Scientist: The target is a GNAT family N-acetyltransferase: MDIVRANENDLKQVSVLFDQYRQFYKQISNVEGAYHFLVERYRKQESILFVAKQGEQYVGFVQLYPTFSSVAMKDAFILNDLFVINDFRQKGVGKELMKKAFSFANDKGARFICLETATSNIKAQQLYEKMGMTSDSSTQHYIYYWD

The starting binder is: VSRETLERAEQVIRLMYEAAAELAAGKLPDQFIPPEKPEFSSIEGQVADALRQLRDVFGGDKALIRAFLEEQEGLAATEEQRELVRRVLRRAR

Backbone model:
């Protein structure tokens, strides 16, 4: 299994996985829209995408979005999306994708890499803690919806 | 309005009902746990997202969206489902 940074030629196949990932969030299927979203993020350099491949098969991805620590005056990253196809789950693919993301962020001199998960999602919390992440329960999330 | 468009819109409603039921039950993901999306972890977020999806399905046609939601309100099987549709209607105005 190989984990590599995606280029534009990978995005057609990744869009199928991204569409499946979006369906976990109760989205109707839209592979064409998923492709165009990924291409736009790639061409504008607004994301970093790593893919897991088993032979010619794309089996998972992790997508980072750049952010910053203003106080530290440093780059940082949000681990925004992490997905592995069903047949490859519980085989360490998600962990290897996260390791690649952490290595990339470290090589960029990032202040941190962060993500958000529900307080009820114990399995996710256990994985992230095994990866060396620490939780922060001191903040509130405020959201305004225009839709 | 095409049959395909209506079927996609009905799928949006069913997915909203499913998400609300899962949130109420406190269900945990089975075997793979992607990063949580705050906008999808609350009923209000699910309501807002259902409206966004309906706008995509109906091409932003406000009158069609409202007419569809009014029909879905009448078809809701439970009071909980009916209230979800009412919340989407309020946001659609």
């Amino acid at each position: 299994m190989d984990i590599v940074r995606a280029n534009e030629n990978d995005l057609k196949q990744v869009s199928v996985l991204f569409d499946q990932y979006r369906q976990f969030y109760k989205q109707i299927s839209n592979v064409e829209g998923a492709y165009h979203f990924l291409v736009e993020r790639y061409r504008k350099q607004e994301s970093i995408l790593f893919v897991a491949k088993q032979g010619e098969q794309y089996v998972g991805f992790v997508q980072l979005y750049p952010t910053f620590s203003s106080v530290a005056m440093k780059d940082a990253f949000i681990l925004n999306d992490l997905f592995v196809i069903n047949d490859f789950r519980q085989k360490g693919v998600g962990k290897e994708l996260m390791k690649k993301a952490f290595s990339f962020a470290n090589d960029k001199g990032a202040r941190f890499i962060c993500l958000e998960t529900a307080t009820s999602n114990i399995k996710a919390q256990q994985l992230y803690e095994k990866m060396g992440m620490t939780s922060d329960s001191s903040t509130q999330h405020y959201i305004y919806y225009w839709d | 309005v095409s049959r395909e468009t209506l079927e996609r819109a009905e799928q949006v409603i069913r997915l909203m009902y499913e998400a609300a039921a899962e949130l109420a039950a406190g269900k945990l993901p089975d075997q793979f746990i992607p990063p949580e999306k705050p906008e999808f972890s609350s009923i209000e977020g699910q309501v807002a997202d259902a409206l966004r999806q309906l706008r995509d399905v109906f091409g932003g046609d406000k009158a069609l969206i409202r007419a569809f939601l009014e029909e879905q309100e009448g078809l809701a099987a439970t009071e909980e489902q009916r209230e979800l549709v009412r919340r989407v209607l309020r946001r659609a105005r």

Colleague: All the structures and binding effects here come from computation, not measurement.

Scientist: Binder F40, in helix 2, rests against target Y25. Does F40→L enhance binding?

Colleague: No, it is predicted to reduce binding, and no reliable pose emerges. In this setting, leucine may cover the tyrosine less well than an aromatic ring does.

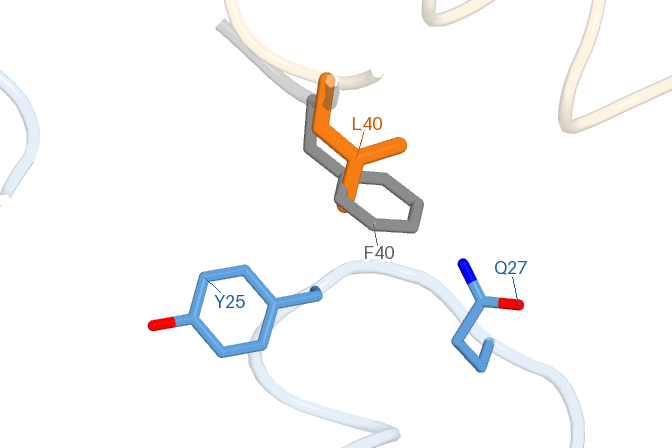
F40→L near target Y25 and Q27, with the old side chain gray, the new one orange and target residues blue. Only one of the repeated predictions is pictured each time, with dashes for its possible hydrogen bonds; the discussion ignores those that don't recur across predictions.

Scientist: Evaluate A19→D, E22→N, I33→K and K37→V. In helix 1, A19 touches target K26 and E22 salt-bridges it. Loop residue I33 grazes target N121, while K37 in helix 2 engages Y21, Y25, N80 and D81.

Colleague: This mutant probably underperforms the parent sequence, and its placement is uncertain. Giving up the salt bridges to K26 and D81 could contribute, but no swap is tested alone.

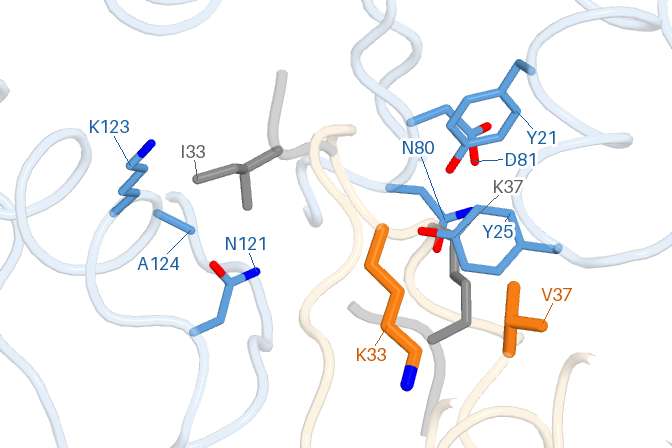
I33→K and K37→V around target Y21, Y25, D81 and N121.

Scientist: In helix 1, V12 touches target I28. In helix 2, E36 hydrogen-bonds to target E116, backbone to backbone. In helix 3, E44 grazes target Y145 and D49 hydrogen-bonds to Q27. How would V12→M, E36→W, E44→V and D49→S fare?

Colleague: Likely on par with the parent sequence, which stays. W36 keeps the backbone bond, which needs no particular side chain, and S49 still bonds to Q27. M12 only brushes the target, so small gains and losses may cancel.

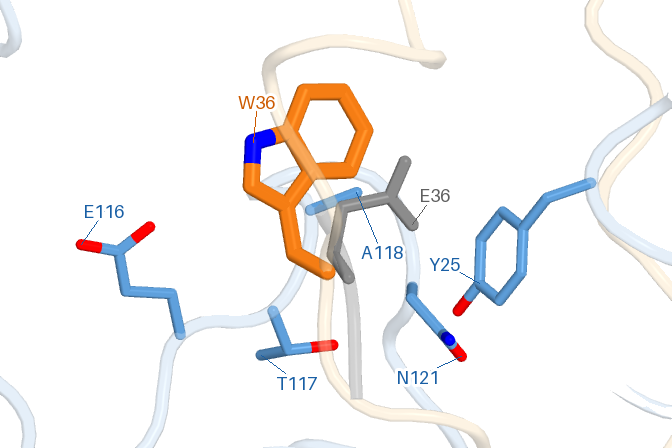
E36→W beside target E116, T117 and A118.

Scientist: Is a mutant with I33→L, K37→M, P38→R and E39→R worse at binding? I33 and K37 sit as before. In helix 2, P38 skims target E116, I143 and Y145, and E39 leans on Y145.

Colleague: No, it's predicted to be better, and becomes the parent sequence. The pose shifts. R38 salt-bridges target E116, hydrogen-bonds to H141 and lies against I143. L33 and M37 pack on Y25, and R39 stays on Y145. Arginine's reach and charge plausibly help offset the lost polar bonds of K37.

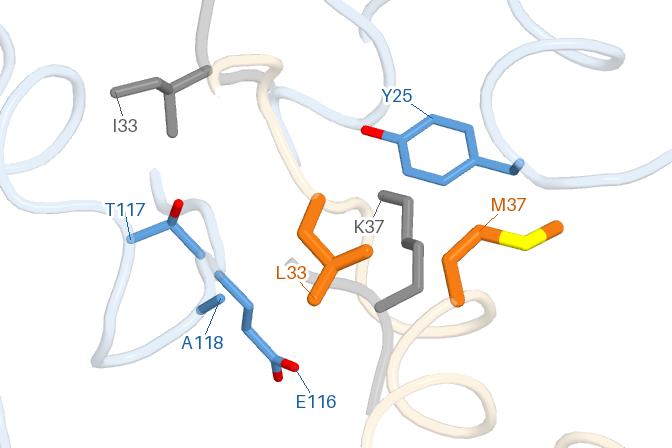
I33→L and K37→M, superimposed near target Y25, E116 and A118.

Scientist: L15→Q, A19→G, L28→I and L33→I: good idea or bad? In helix 1, L15 covers target K26 and I28, and A19 touches K26. In the loop, L28 meets target S120, and L33 meets Y25 and A118.

Colleague: Bad idea; predicted binding drops sharply, with no dependable pose. Glutamine makes a greasy contact polar and glycine can loosen a helix, so helix 1 may be the trouble.

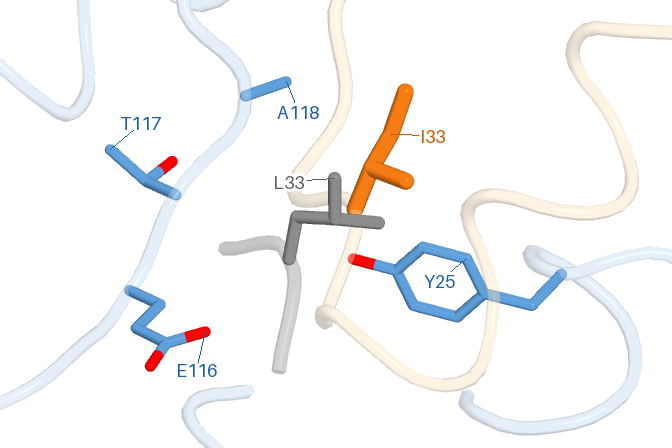
L33→I near target Y25 and A118.

Scientist: Loop residue P35 sits against target E116. I'm curious whether P35→G holds the target more firmly.

Colleague: Yes, more firmly in the model, and it is carried forward. G35 forms backbone-to-backbone hydrogen bonds with target N80 and E116, while binder L33 gains packing on Y21, F24 and F83. Glycine has the amide hydrogen that proline lacks, and its flexibility probably lets the loop settle in.

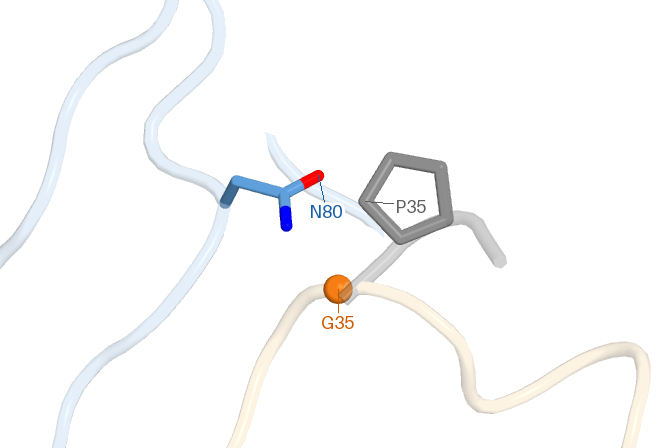
P35→G, superimposed beside target N80.

Scientist: Do E18→V, D30→Y, F40→V and Q53→E enhance binding? E18 in helix 1 salt-bridges target K26, loop residue D30 grazes N121 and K123, and F40 rests on Y25. Q53 in helix 3 hydrogen-bonds to the target backbone at K26 and I28.

Colleague: No, predicted binding falls steeply, and the pose is unresolved. Glutamate cannot donate hydrogen bonds as glutamine does, which is one possible cause among these swaps.

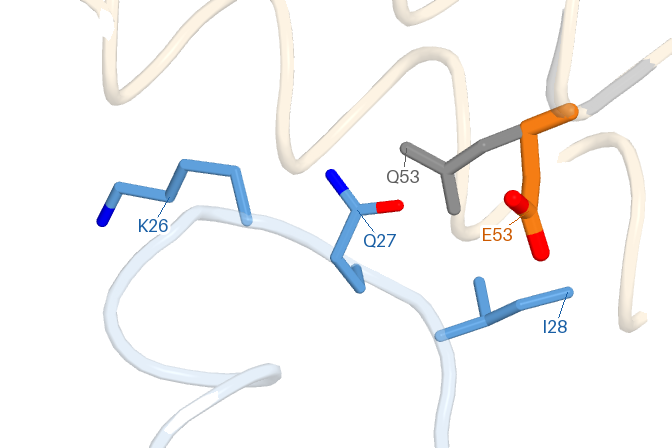
Q53→E alongside target K26, Q27 and I28.

Scientist: Evaluate L28→F, Q31→P, P34→T and D49→N. In the loop, L28 now touches target A118, Q31 bonds to R89 and N121, and P34 lies against L79, L82 and L115. D49 bonds to target Q27.

Colleague: It probably outperforms the parent sequence, and replaces it. T34 hydrogen-bonds to the backbone of target N80, and N49 adds a bond to the backbone of K26. F28 stays on A118, while P31 barely reaches N121. The new hydrogen-bond donors may outweigh the lost contacts, though the credit cannot be divided.

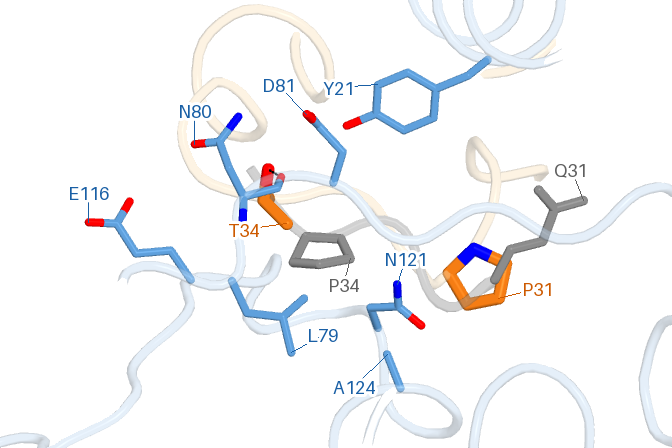
P34→T and Q31→P near target L79, N80 and N121.

Scientist: How would the binder fare with R8→M, E22→R, R39→G and Q46→N? R8 in helix 1 lies on target I28, E22 pairs with K26, and R39 rests on Y145. Q46 in helix 3 brushes target K26.

Colleague: Likely much worse than the parent sequence, with no convincing pose. R22 on the binder would face a like charge at target K26, and G39 has no side chain to offer Y145. Either might hurt.

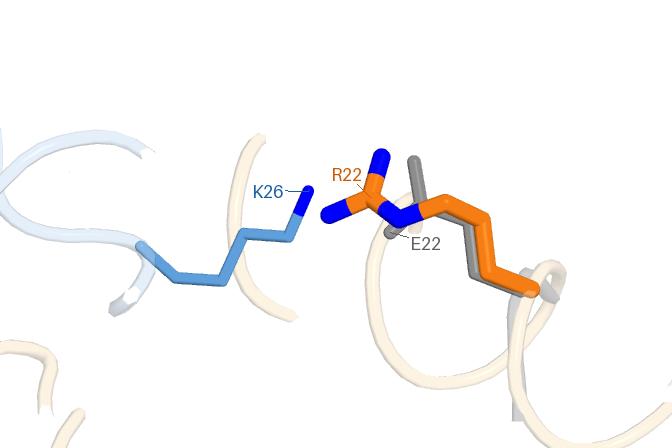
E22→R next to target K26.

Scientist: Is a mutant with L15→N, F32→I, T34→N and N49→H worse? L15 covers target K26 and I28, and loop residue F32 packs against L82 and L127. T34 bonds to target Y25 and N80, and N49 to K26 and Q27.

Colleague: Yes, far worse by prediction, and it has no settled placement. Shrinking the hydrophobic side chains at 15 and 32 may weaken separate parts of the interface at once.

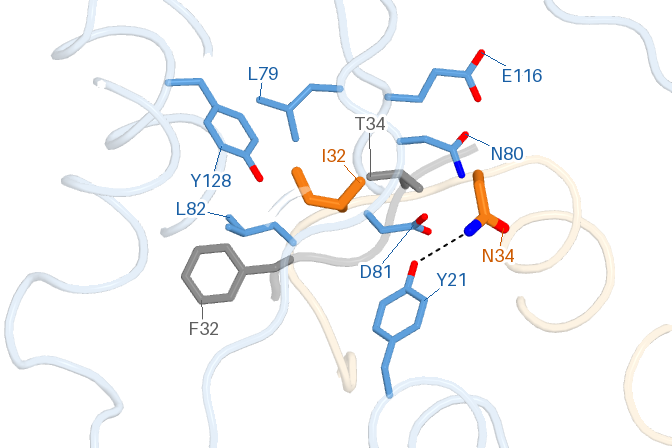
F32→I and T34→N among target Y21, N80, L82 and Y128.

Scientist: P29→D, D30→Y and F40→L: good idea or bad? In the loop, P29 skims target F24 and D30 salt-bridges R89. F40 still rests on target Y25.

Colleague: Good idea; predicted affinity rises, making this the parent sequence. The pose shifts, and D29 hydrogen-bonds to target S120. Y30 packs on F24 and Y25, and its backbone bonds to T117 and A118. L40 keeps the Y25 contact.

Scientist: Yet F40→L and D30→Y both appear in earlier mutants that lose ground.

Colleague: Context seems to matter. Y30 may supply aromatic packing that makes F40 dispensable, and its earlier showing could reflect the accompanying swaps.

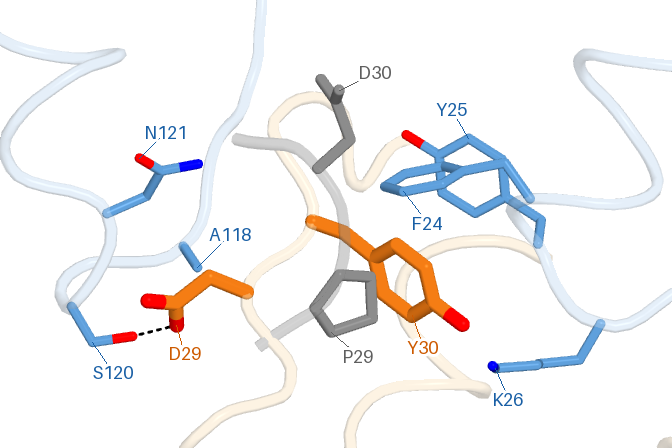
D30→Y and P29→D, superimposed near target F24, Y25, A118 and S120.

Scientist: Do E36→F, R38→T, Q53→D and R55→W hold the target more firmly? E36 now touches target Y145, R38 engages E116, H141 and I143, and Q53 bonds to the K26 and I28 backbone. R55 in helix 3 grazes target D147.

Colleague: No, much less firmly in the model, which finds no trustworthy pose. Threonine lacks the length and charge to pair with E116, and aspartate cannot donate bonds like Q53, so both are suspects.

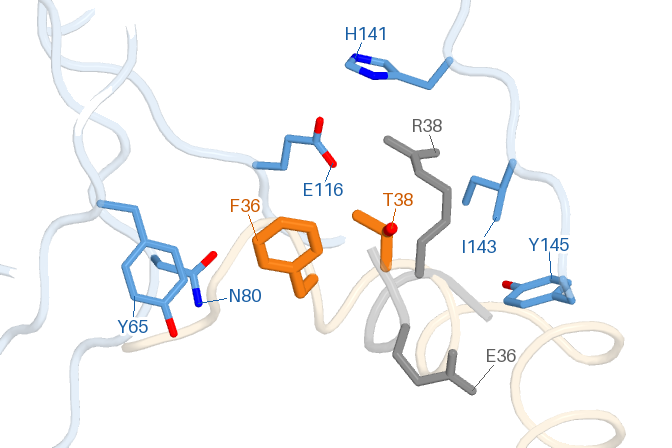
R38→T and E36→F near target E116, H141, I143 and Y145.

Scientist: Do D29→N, R38→K, Q53→E and R91→K enhance binding? D29 bonds to target S120, R38 and Q53 sit as before, and R91 in helix 5 brushes target D147.

Colleague: No, they greatly reduce predicted binding and leave the pose undetermined. These swaps look conservative, but lysine lacks arginine's broad hydrogen-bonding head, and position 53 again turns acidic.

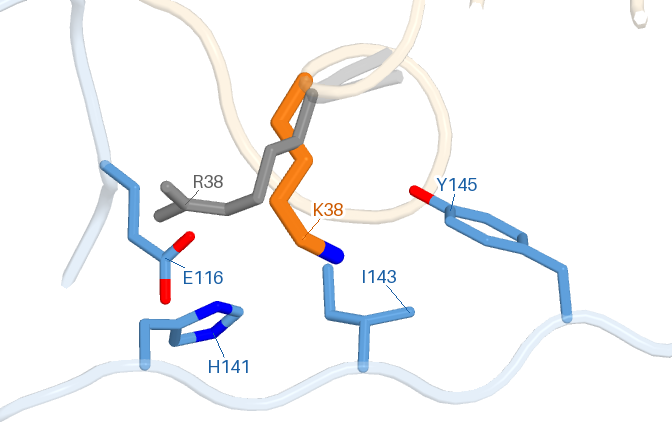
R38→K beside target E116, H141 and I143.

Scientist: Evaluate Q11→E, E36→D and E44→K. Q11 in helix 1 touches target I28, E36 touches Y145, and E44 has no stable contact.

Colleague: It probably underperforms the parent sequence. E11 and D36 keep those contacts, and K44 makes none that last. Binder R8 and Y30 lose bonds to the target backbone at S29 and A118, but other contacts appear, so the cause is unclear.

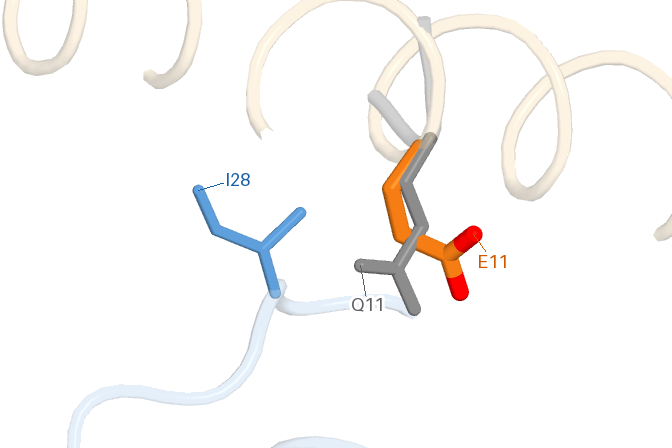
Q11→E against target I28.

Scientist: How would Q11→V, L15→S, F32→L and R39→E fare? Q11 and L15 lie on target I28. F32 now nestles among target L79, N80, L82, L115 and Y128, and R39 packs on Y145 and salt-bridges D147.

Colleague: Likely far worse than the parent sequence. V11 and S15 lose I28, L32 only skims Y25 and L82, and E39 loses the salt bridge and barely reaches Y145. The smaller side chains probably leave gaps, and an acid suits D147 poorly.

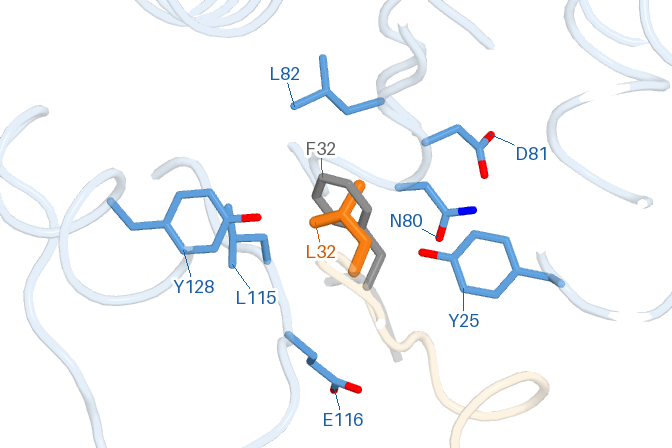
F32→L among target Y25, L82, L115 and Y128.

Scientist: Is a mutant with L15→Q, Y30→A, L33→N and N49→R worse? L15 covers target K26 and I28, Y30 packs on F24 and Y25, L33 rests on T117 and A118, and N49 bonds to K26 and Q27.

Colleague: Yes, it's predicted to be much worse, without a credible pose. The first three swaps all strip away hydrophobic surface, which may explain it.

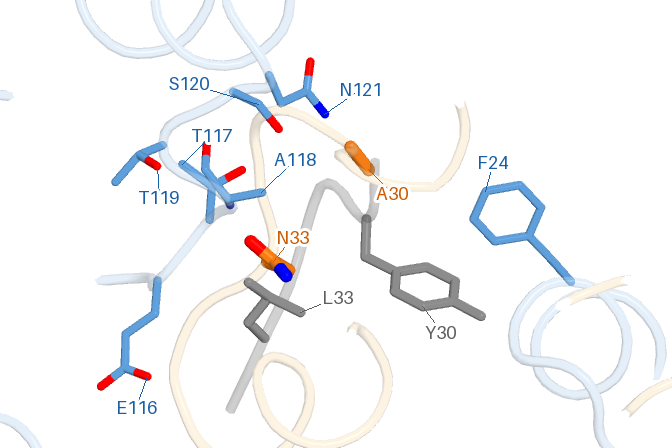
Y30→A and L33→N near target F24, T117 and A118.

Scientist: Which design comes out best overall?

Colleague: The parent sequence that last took on P29→D, D30→Y and F40→L. It is predicted to bind far better than the starting binder, with a confidently modelled interface: VSRETLERAEQVIRLMYEAAAELAAGKFDYPFLTGEMRRLSSIEGQVANALRQLRDVFGGDKALIRAFLEEQEGLAATEEQRELVRRVLRRAR

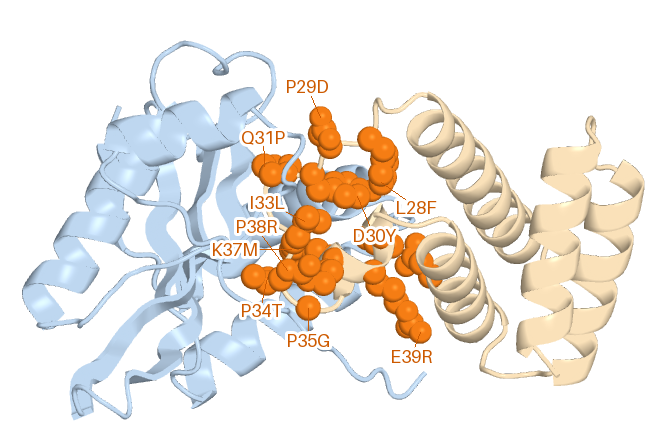
The final complex, with the target pale blue, the binder pale orange and side chains that differ from the start as orange spheres.

Scientist: So what does this target want from a binder?

Colleague: The predictions favor a loop that combines hydrophobic packing with backbone hydrogen bonds. That means aromatic Y30 on target F24 and Y25, F32 in the pocket around L82, L115 and Y128, and L33 on T117 and A118. Small polar side chains at 29 and 34 bond to target S120 and N80. Glycine over proline at 35 is the only gain traced to a single swap.

In helix 2, they favor arginines at 38 and 39, facing target E116 and D147, and hydrophobic residues at 37 and 40 against Y25. The target stretch from K26 to I28 suits leucine at 15, an acid at 22, and neutral amides at 49 and 53.

They disfavor polar residues at 15, acids at 53, smaller side chains at 32, and giving up either arginine, though each of those warnings rests on mutants with several swaps.